Designing a minibinder against E2 family protein E

The target is E2 family protein E, a bacterial protein, or possibly one domain of it.

Target sequence: MLTDILLQEIAGLRDGGYKVELIEGDGFANIILDDYPLPPMYNKQSTRLLLRIPISYPNGNPDMFWTAPDLLCEDGRTPTNADSLEDHLGQQWRRFSWHPQGWNPSIGNLSMYLEFVNNGLARAVKSNQ

Our starting minibinder, 90 residues long: QVKEFLRAMIKSEDMTVAEFLRERGVSGLSGSALFSLLHELIVLAKKKLREEGDKMSPEELERYEKILKELQEAKDEAFEEMLEEDENNN

Predicted structure:
Amino acid sequence: MLTDILLQEIAGLRDGGYKVELIEGDGFANIILDDYPLPPMYNKQSTRLLLRIPISYPNGNPDMFWTAPDLLCEDGRTPTNADSLEDHLGQQWRRFSWHPQGWNPSIGNLSMYLEFVNNGLARAVKSNQ
Amino acid sequence: QVKEFLRAMIKSEDMTVAEFLRERGVSGLSGSALFSLLHELIVLAKKKLREEGDKMSPEELERYEKILKELQEAKDEAFEEMLEEDENNN
Repeated sequence: MLTDILLQEIAGLRDGGYKVELIEGDGFANIILDDYPLPPMYNKQSTRLLLRIPISYPNGNPDMFWTAPDLLCEDGRTPTNADSLEDHLGQQWRRFSWHPQGWNPSIGNLSMYLEFVNNGLARAVKSNQ
Repeated sequence: QVKEFLRAMIKSEDMTVAEFLRERGVSGLSGSALFSLLHELIVLAKKKLREEGDKMSPEELERYEKILKELQEAKDEAFEEMLEEDENNN
């Protein structure tokens, strides 16, 4: 059963302009954001984005994030820490194995988690010279 | 709030997005903070176009499209500063 806090935060994301689908399954509140803007240097300008929020949220914090499976760096390389493809919700996704640092369940929210996602996407596309 | 910021930006037809950001003192934000603000502004502007675009005049549509283009340019610039901050903070 989803908490009122999570449902309020999803409503806030929709109010802020995100196209959000919510699908419960496998012990998670699965949140798909459509047409999520990407930073430069990816092979796309936007992607679908999957967040897997534990049902125990906010006591359980989210970790990692998933994109369309064909999301790559514009030069064809796999983004850093994003080698794995996983099946979720009957679809294939690219897993970004990035982990939030310093997450505090008492004050963390989905907007802050998306800041973590944005930083992770930016770091993952950075080329090693 | 991001909604109020976007509304003011749309109304400021005499300046570019870059000029608007400087005049509001936003250019003093860190690269990651500026990138996040620009990302949110783009998401909200796209929502406005998606939901209200069929009711907009041609002039309003042109204004939103111009603002979106300029926001995307500003975000690309903020991205470079964000990467420089990351190298320093490692």

The site on the target combines a stretch from Arg14 to Lys19, a proline-rich loop from Asp35 to Met41 with nearby Gln45, and a helical face from Leu114 to Lys126. Every structure and binding verdict here comes from computation, with no experiments behind it.

Each candidate mutates the binder and is compared with the current lead, the best design up to that point. The starting design is the first to hold that title, though the model cannot place it on the target with confidence.

1. What does D76Y do? Asp76 sits in the binder's helix 4 and, without a reliable pose, has no contacts to assign. Prediction: the candidate ranks higher and becomes the current lead. Tyr76 rests against target Pro40. Aromatic rings pair well with proline, so this probably gives the binder a foothold that a small, charged side chain could not.

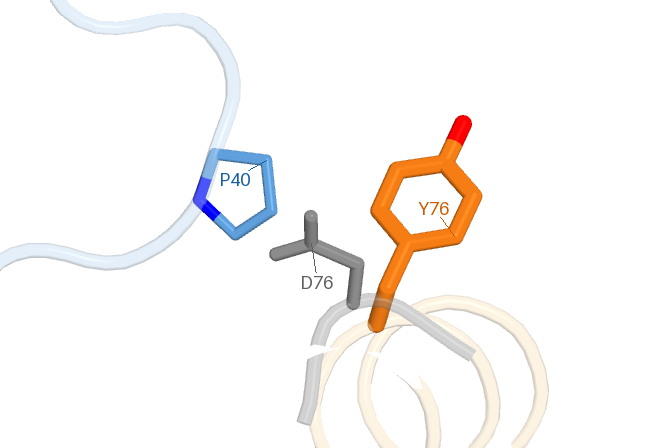
D76Y beside target Pro40, with the old side chain in gray, the new one in orange and the target in blue. Only one of the repeated predictions is pictured each time, with dashes for its possible hydrogen bonds; only those that persist from model to model count as bonds in the text.

2. How does K75Y fare next door? Binder Lys75 only grazes target Pro37 and Leu38. Prediction: the mutation is expected to enhance affinity, and it is carried forward. Tyr75 lies against target Pro39, plausibly another favorable meeting of ring and proline. Binder His39 also shifts, trading a hydrogen bond to target Tyr36 for one to the Pro37 backbone and leaning on Tyr18, while binder Arg50 loses its bond to the target's Gly17 backbone.

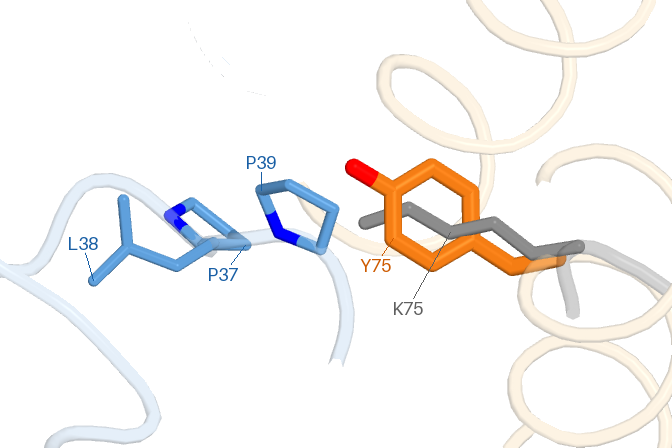
K75Y with target Pro37, Leu38 and Pro39.

3. What happens with F35M+D86S? Phe35, in binder helix 3, presses against target Asn118 and Ala122, and Asp86, in helix 4, forms a salt bridge with target Arg123. Prediction: by the model, this candidate is less likely to bind, so the lead stands. The binder adopts a different pose, and neither new residue holds a steady contact. Losing the ring, the charge pair or both may loosen its grip on the target helix.

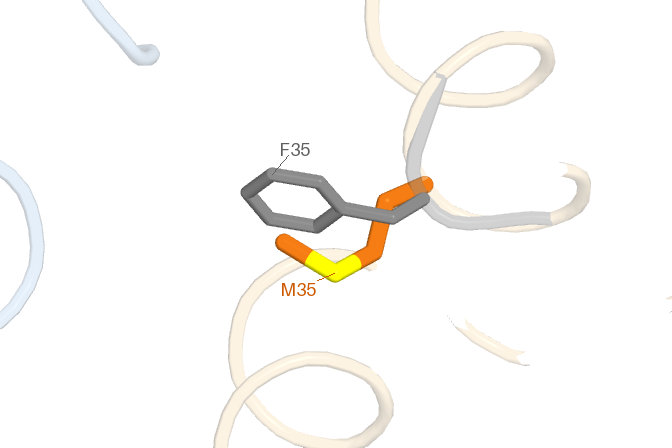
F35M, with the old binder laid onto the new pose and no target residue close enough to draw.

4. What about F35E+V43I+E80G? Binder Phe35 touches target Asn118 and Ala122, Val43 nestles against target Gly17, Tyr18 and Pro37, and Glu80 has no lasting partner. Prediction: the trio ranks far lower and is dropped. No reliable pose remains. A charge at a packing position, extra bulk at 43 and a helix-weakening glycine are all suspects, and this candidate cannot separate them.

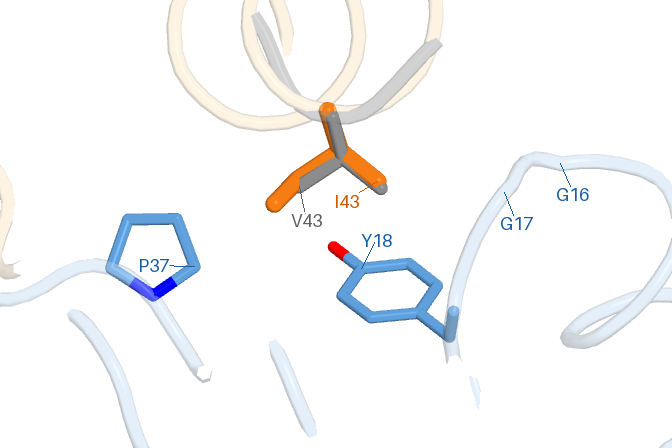
V43I laid onto the earlier design's pose, near target Gly16, Gly17, Tyr18 and Pro37.

5. Does M82F change the picture? Met82, in binder helix 4, just brushes target Asn119 and Ala122. Prediction: it is predicted to boost binding greatly, giving a new lead. Phe82 sits against both residues and Arg123 too, while binder Leu83 and Asp86 gain packing on target Ala122 and Arg123, respectively. The rigid ring seems to fill the space beside the small alanine and seat one helix against the other.

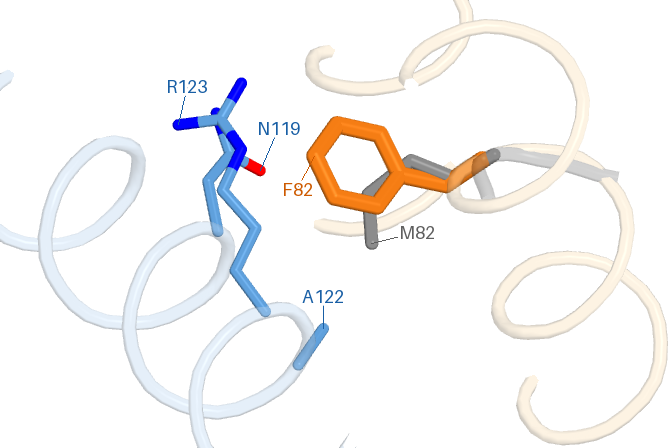
M82F with target Asn119, Ala122 and Arg123.

6. Where does S32E+D86E land? Ser32, in binder helix 3, hydrogen-bonds to target Glu115, and Asp86 both touches target Arg123 and pairs with its charge. Prediction: the model finds this candidate far less likely to bind, and the lead is unchanged. It cannot be docked with confidence. Repulsion between the new Glu32 and target Glu115 is a plausible cause, since the swap at 86 preserves the charge.

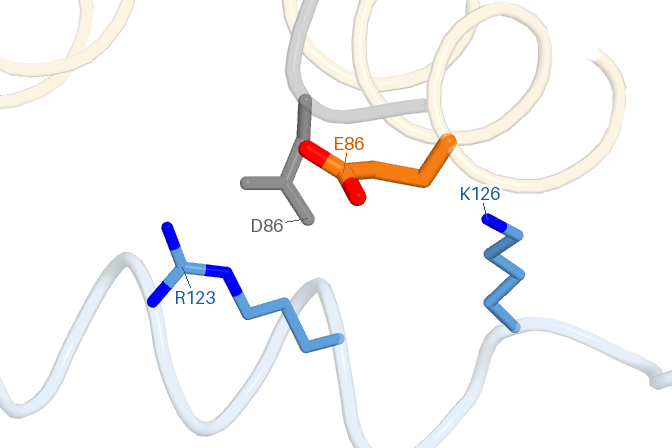
D86E laid onto the earlier design's pose, near target Arg123 and Lys126.

7. What comes of Y75F, which removes a hydroxyl? Binder Tyr75 currently lies against target Pro39. Prediction: the mutation is expected to reduce affinity sharply and is set aside. The model no longer finds a dependable pose. The contacts do not explain this, since phenylalanine keeps the ring and the tyrosine shows no hydrogen bond to the target in this lead.

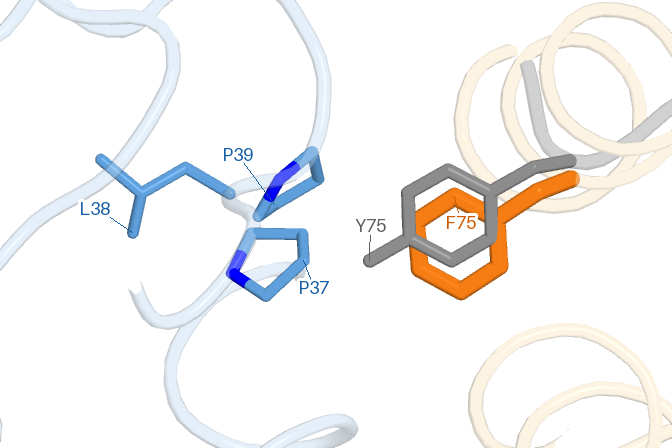
Y75F laid onto the earlier design's pose, near target Pro37, Leu38 and Pro39.

8. How about S32T? Binder Ser32 donates a hydrogen bond to target Glu115. Prediction: the candidate ranks lower, so serine stays. Thr32 makes no steady contact, and binder Ser36 slips off target Glu115, although binder Ile42 picks up target Pro37. Threonine also carries a hydroxyl, so its added methyl may be what fits poorly here.

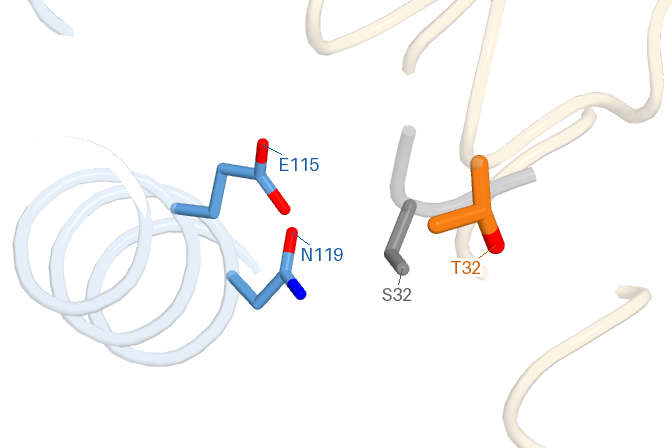
S32T with target Glu115 and Asn119.

9. What does S32M+R50P bring? Binder Ser32 bonds to target Glu115, while Arg50, further along helix 3, rests on target Lys19 despite their shared positive charge. Prediction: the pair is predicted to diminish binding severely and is discarded. Met32 reaches target Asn119 instead, and Pro50 has no steady partner. Proline probably disrupts the helix, though the larger residue at 32 may share the blame.

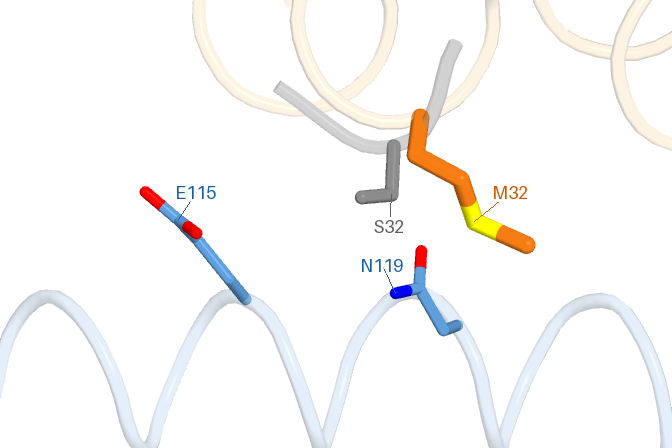
S32M with target Glu115 and Asn119.

10. What is the effect of E80Y+L83M+D86E, all in helix 4? Binder Glu80 has no stable contact, Leu83 touches target Ala122 and Lys126, and Asp86 leans on target Arg123 in a salt bridge. Prediction: the model rates this candidate more likely to bind, and all three mutations enter the lead. Tyr80 joins Tyr76 on target Pro40, Met83 adds target Arg123 to leucine's contacts, and Glu86 preserves the salt bridge. Binder Phe35, Lys47 and Tyr75 gain target Pro39, Asp15 and Leu38, respectively, while Phe82 leaves target Arg123. Broader packing is the likely benefit, though no one mutation can claim it. Binder Ser32 loses its hydrogen bond, which therefore seems dispensable.

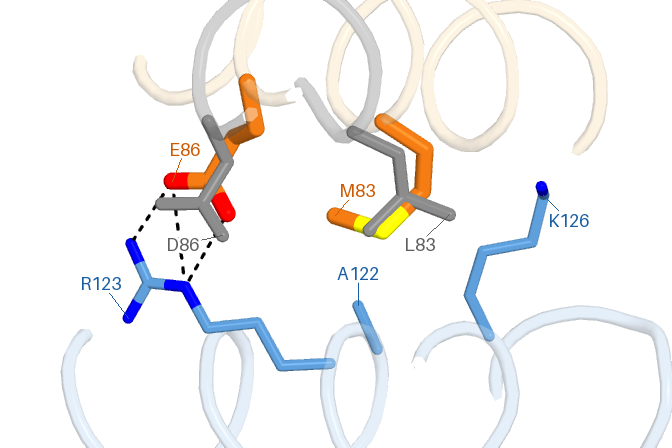
L83M+D86E with target Ala122, Arg123 and Lys126.

11. How does K46S+Y76L+Y80R compare? Lys46, in binder helix 3, forms a salt bridge with target Asp35, and both tyrosines rest on target Pro40. Prediction: it ranks much lower, leaving the lead in place. Leu76 still reaches the proline, but Ser46 and Arg80 hold no steady contact, and binder Phe35 comes off target Pro39. Removing both rings along with a charge pair probably outweighs the scattered contacts gained elsewhere.

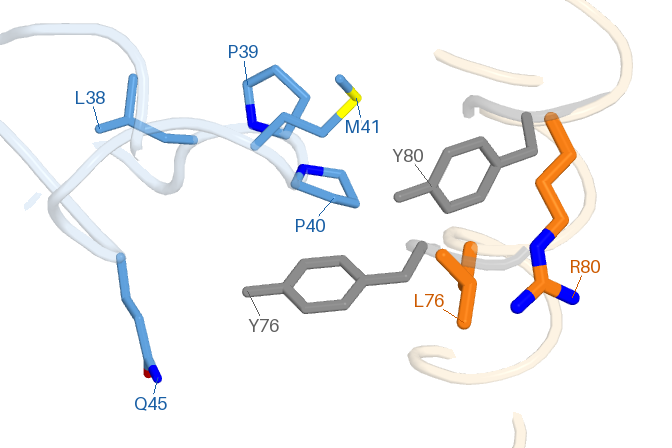
Y76L+Y80R with target Leu38, Pro39, Pro40, Met41 and Gln45.

12. What follows from K3H+S36N? Lys3, in binder helix 1, pairs with the charge of target Asp15, and Ser36, in helix 3, only skims target Glu115 and Asn119. Prediction: the pair is expected to enhance affinity and takes over as the lead. His3 lies against target Asp15 and hydrogen-bonds to both its side chain and backbone. Asn36 touches target Glu115 and bonds to Asn118 and Asn119, a natural fit for an amide that can both donate and accept. Either mutation, or both, could be responsible.

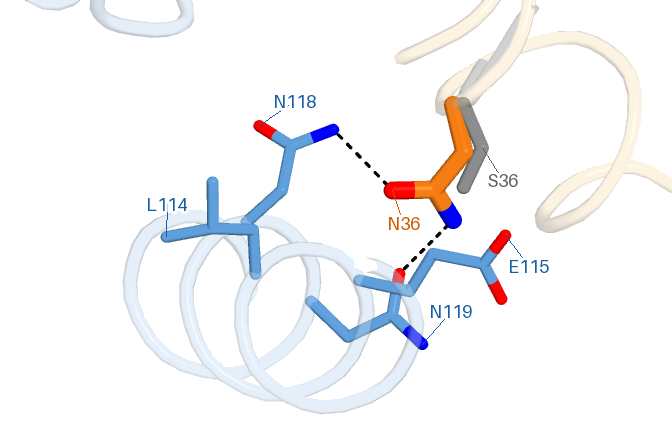
S36N with target Leu114, Glu115, Asn118 and Asn119.

13. What happens under Y75G+M83L+E86Q? Binder Tyr75 covers target Leu38 and Pro39 and now hydrogen-bonds to Asn118. Met83 spans target Ala122, Arg123 and Lys126, and Glu86 holds the salt bridge to Arg123. Prediction: this set is predicted to diminish binding and is not kept. Gly75 has no steady contact, Leu83 retains only target Lys126, and neutral Gln86 merely grazes Arg123 and Lys126. Binder Tyr80 also leaves target Pro40. Helix 4 appears to loosen on both the loop and the target helix.

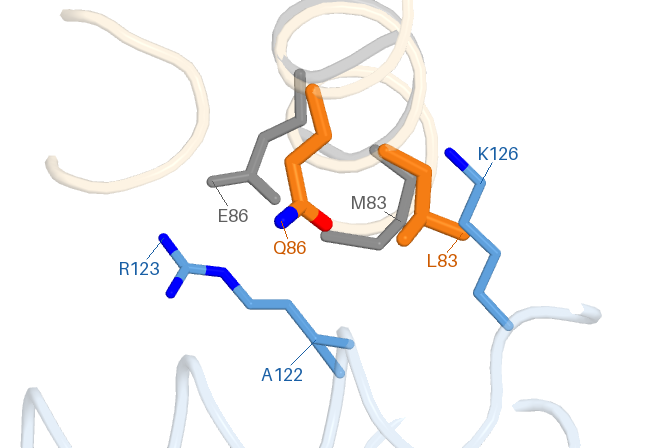
M83L+E86Q with target Ala122, Arg123 and Lys126.

14. What if F35Y+Y75F moves a hydroxyl from one ring to another? Binder Phe35 touches target Pro39, Asn118 and Ala122, while Tyr75 rests on target Leu38 and Pro39 and bonds to Asn118. Prediction: the candidate ranks about level, and the lead stays. Tyr35 bonds to the target's Asn118 backbone but gives up Pro39, which binder Tyr76 picks up. Phe75 keeps its packing without the hydrogen bond. Both rings survive, which may be what counts.

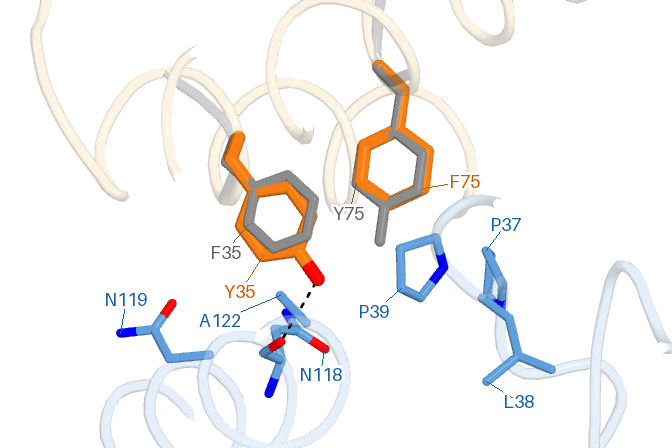
F35Y+Y75F with target Pro37, Leu38, Pro39, Asn118, Asn119 and Ala122.

15. What does V2I+R7E+V43A do? Val2 and Arg7, in binder helix 1, have no lasting target contacts, and Val43 sits against target Gly17, Tyr18 and Pro37. Prediction: expected affinity is essentially unchanged, and the mutations are not adopted. Ile2 and Glu7 likewise find no partner, and Ala43 loses only target Pro37. Binder His39 and Lys46 gain hydrogen bonds to the target backbone as Arg50 loses its own, so these shifts may cancel.

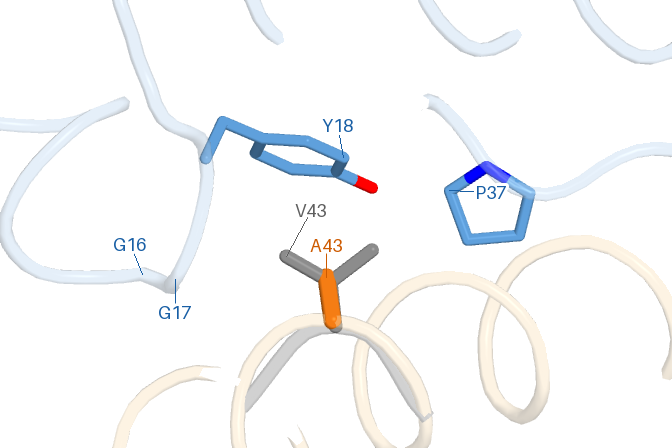
V43A with target Gly16, Gly17, Tyr18 and Pro37.

16. How does N36V+F79W turn out? Binder Asn36 touches target Glu115 and bonds to Asn118 and Asn119. Phe79, in helix 4, lies between the target's loop (Pro39, Pro40, Met41) and helix (Ala122, Val125, Lys126). Prediction: the pair is less likely to bind, by the model, and is dropped. Val36 still touches target Glu115 but cannot make asparagine's hydrogen bonds. Trp79 keeps most of its packing, losing target Lys126 and bonding to the Ala122 backbone. The missing bonds at 36 are a likely cost, though the bulkier ring could contribute.

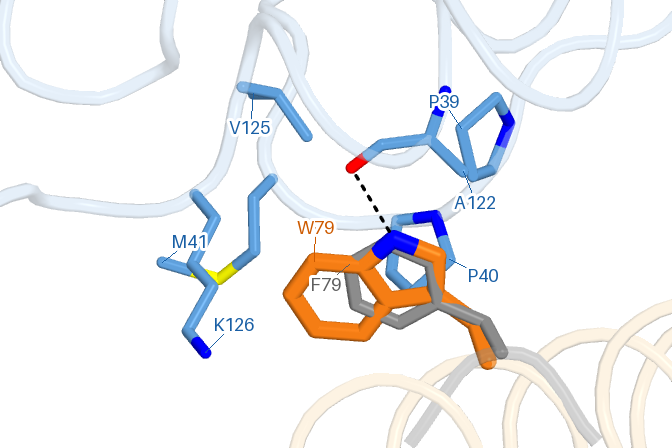
F79W with target Pro39, Pro40, Met41, Ala122, Val125 and Lys126.

17. What does Y75F alone do in the current lead? Binder Tyr75 lies on target Leu38 and Pro39 and hydrogen-bonds to Asn118. Prediction: it ranks about the same, so tyrosine remains. Phe75 keeps the packing and loses the bond, suggesting that the hydroxyl adds little here. The same mutation fared very badly in candidate 7, and perhaps the more extensive interface now absorbs the change.

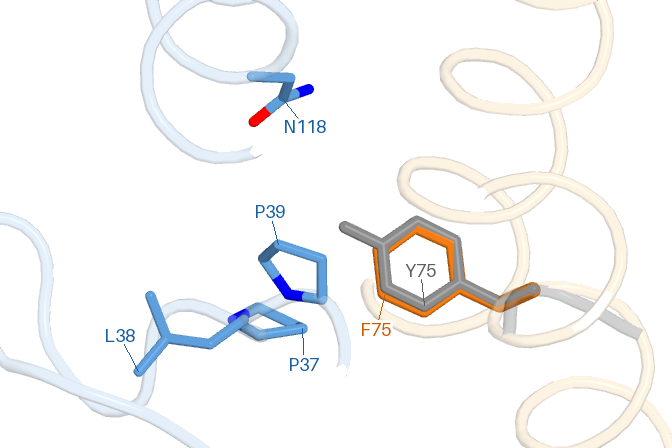
Y75F with target Pro37, Leu38, Pro39 and Asn118.

The best design overall is candidate 12, carrying K3H+S36N+K75Y+D76Y+E80Y+M82F+L83M+D86E. It ranks far higher than the start, and its predicted interface is confident.

Final sequence: QVHEFLRAMIKSEDMTVAEFLRERGVSGLSGSALFNLLHELIVLAKKKLREEGDKMSPEELERYEKILKELQEAYYEAFYEFMEEEENNN

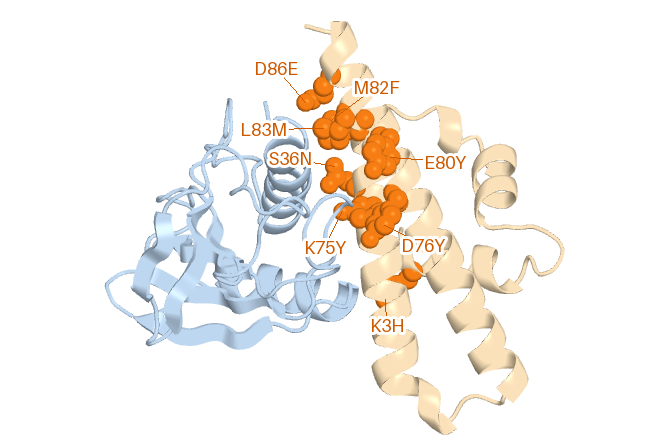
The final complex, with the target in pale blue, the binder in pale orange and side chains that differ from the start as orange spheres.

So what does this target want? The predictions favor aromatic rings on its proline-rich loop: binder Tyr75 on Pro39, and Tyr76 and Tyr80 on Pro40, with Phe35 and Phe79 bridging that loop and the target helix. Along that helix, they favor hydrophobic packing around Ala122, with Phe82 giving the clearest single gain and Met83 beside it. Binder acids at 86 and 87 complement target Arg123 and Lys126.

The polar patches appear to suit hydrogen-bonding side chains: binder Asn36 for target Asn118 and Asn119, His39 for Tyr18 and Asn118, and His3 for Asp15. A compact valine or alanine at binder position 43 fits against target Gly17 and Tyr18.

The predictions argue against enlarging binder Ser32, stripping rings from 35, 75, 76 or 80, removing the charge at 86, and putting proline or glycine into the interface helices. Most of those changes came in combinations, so the individual warnings are tentative, and even a small swap is best judged in the design that will carry it.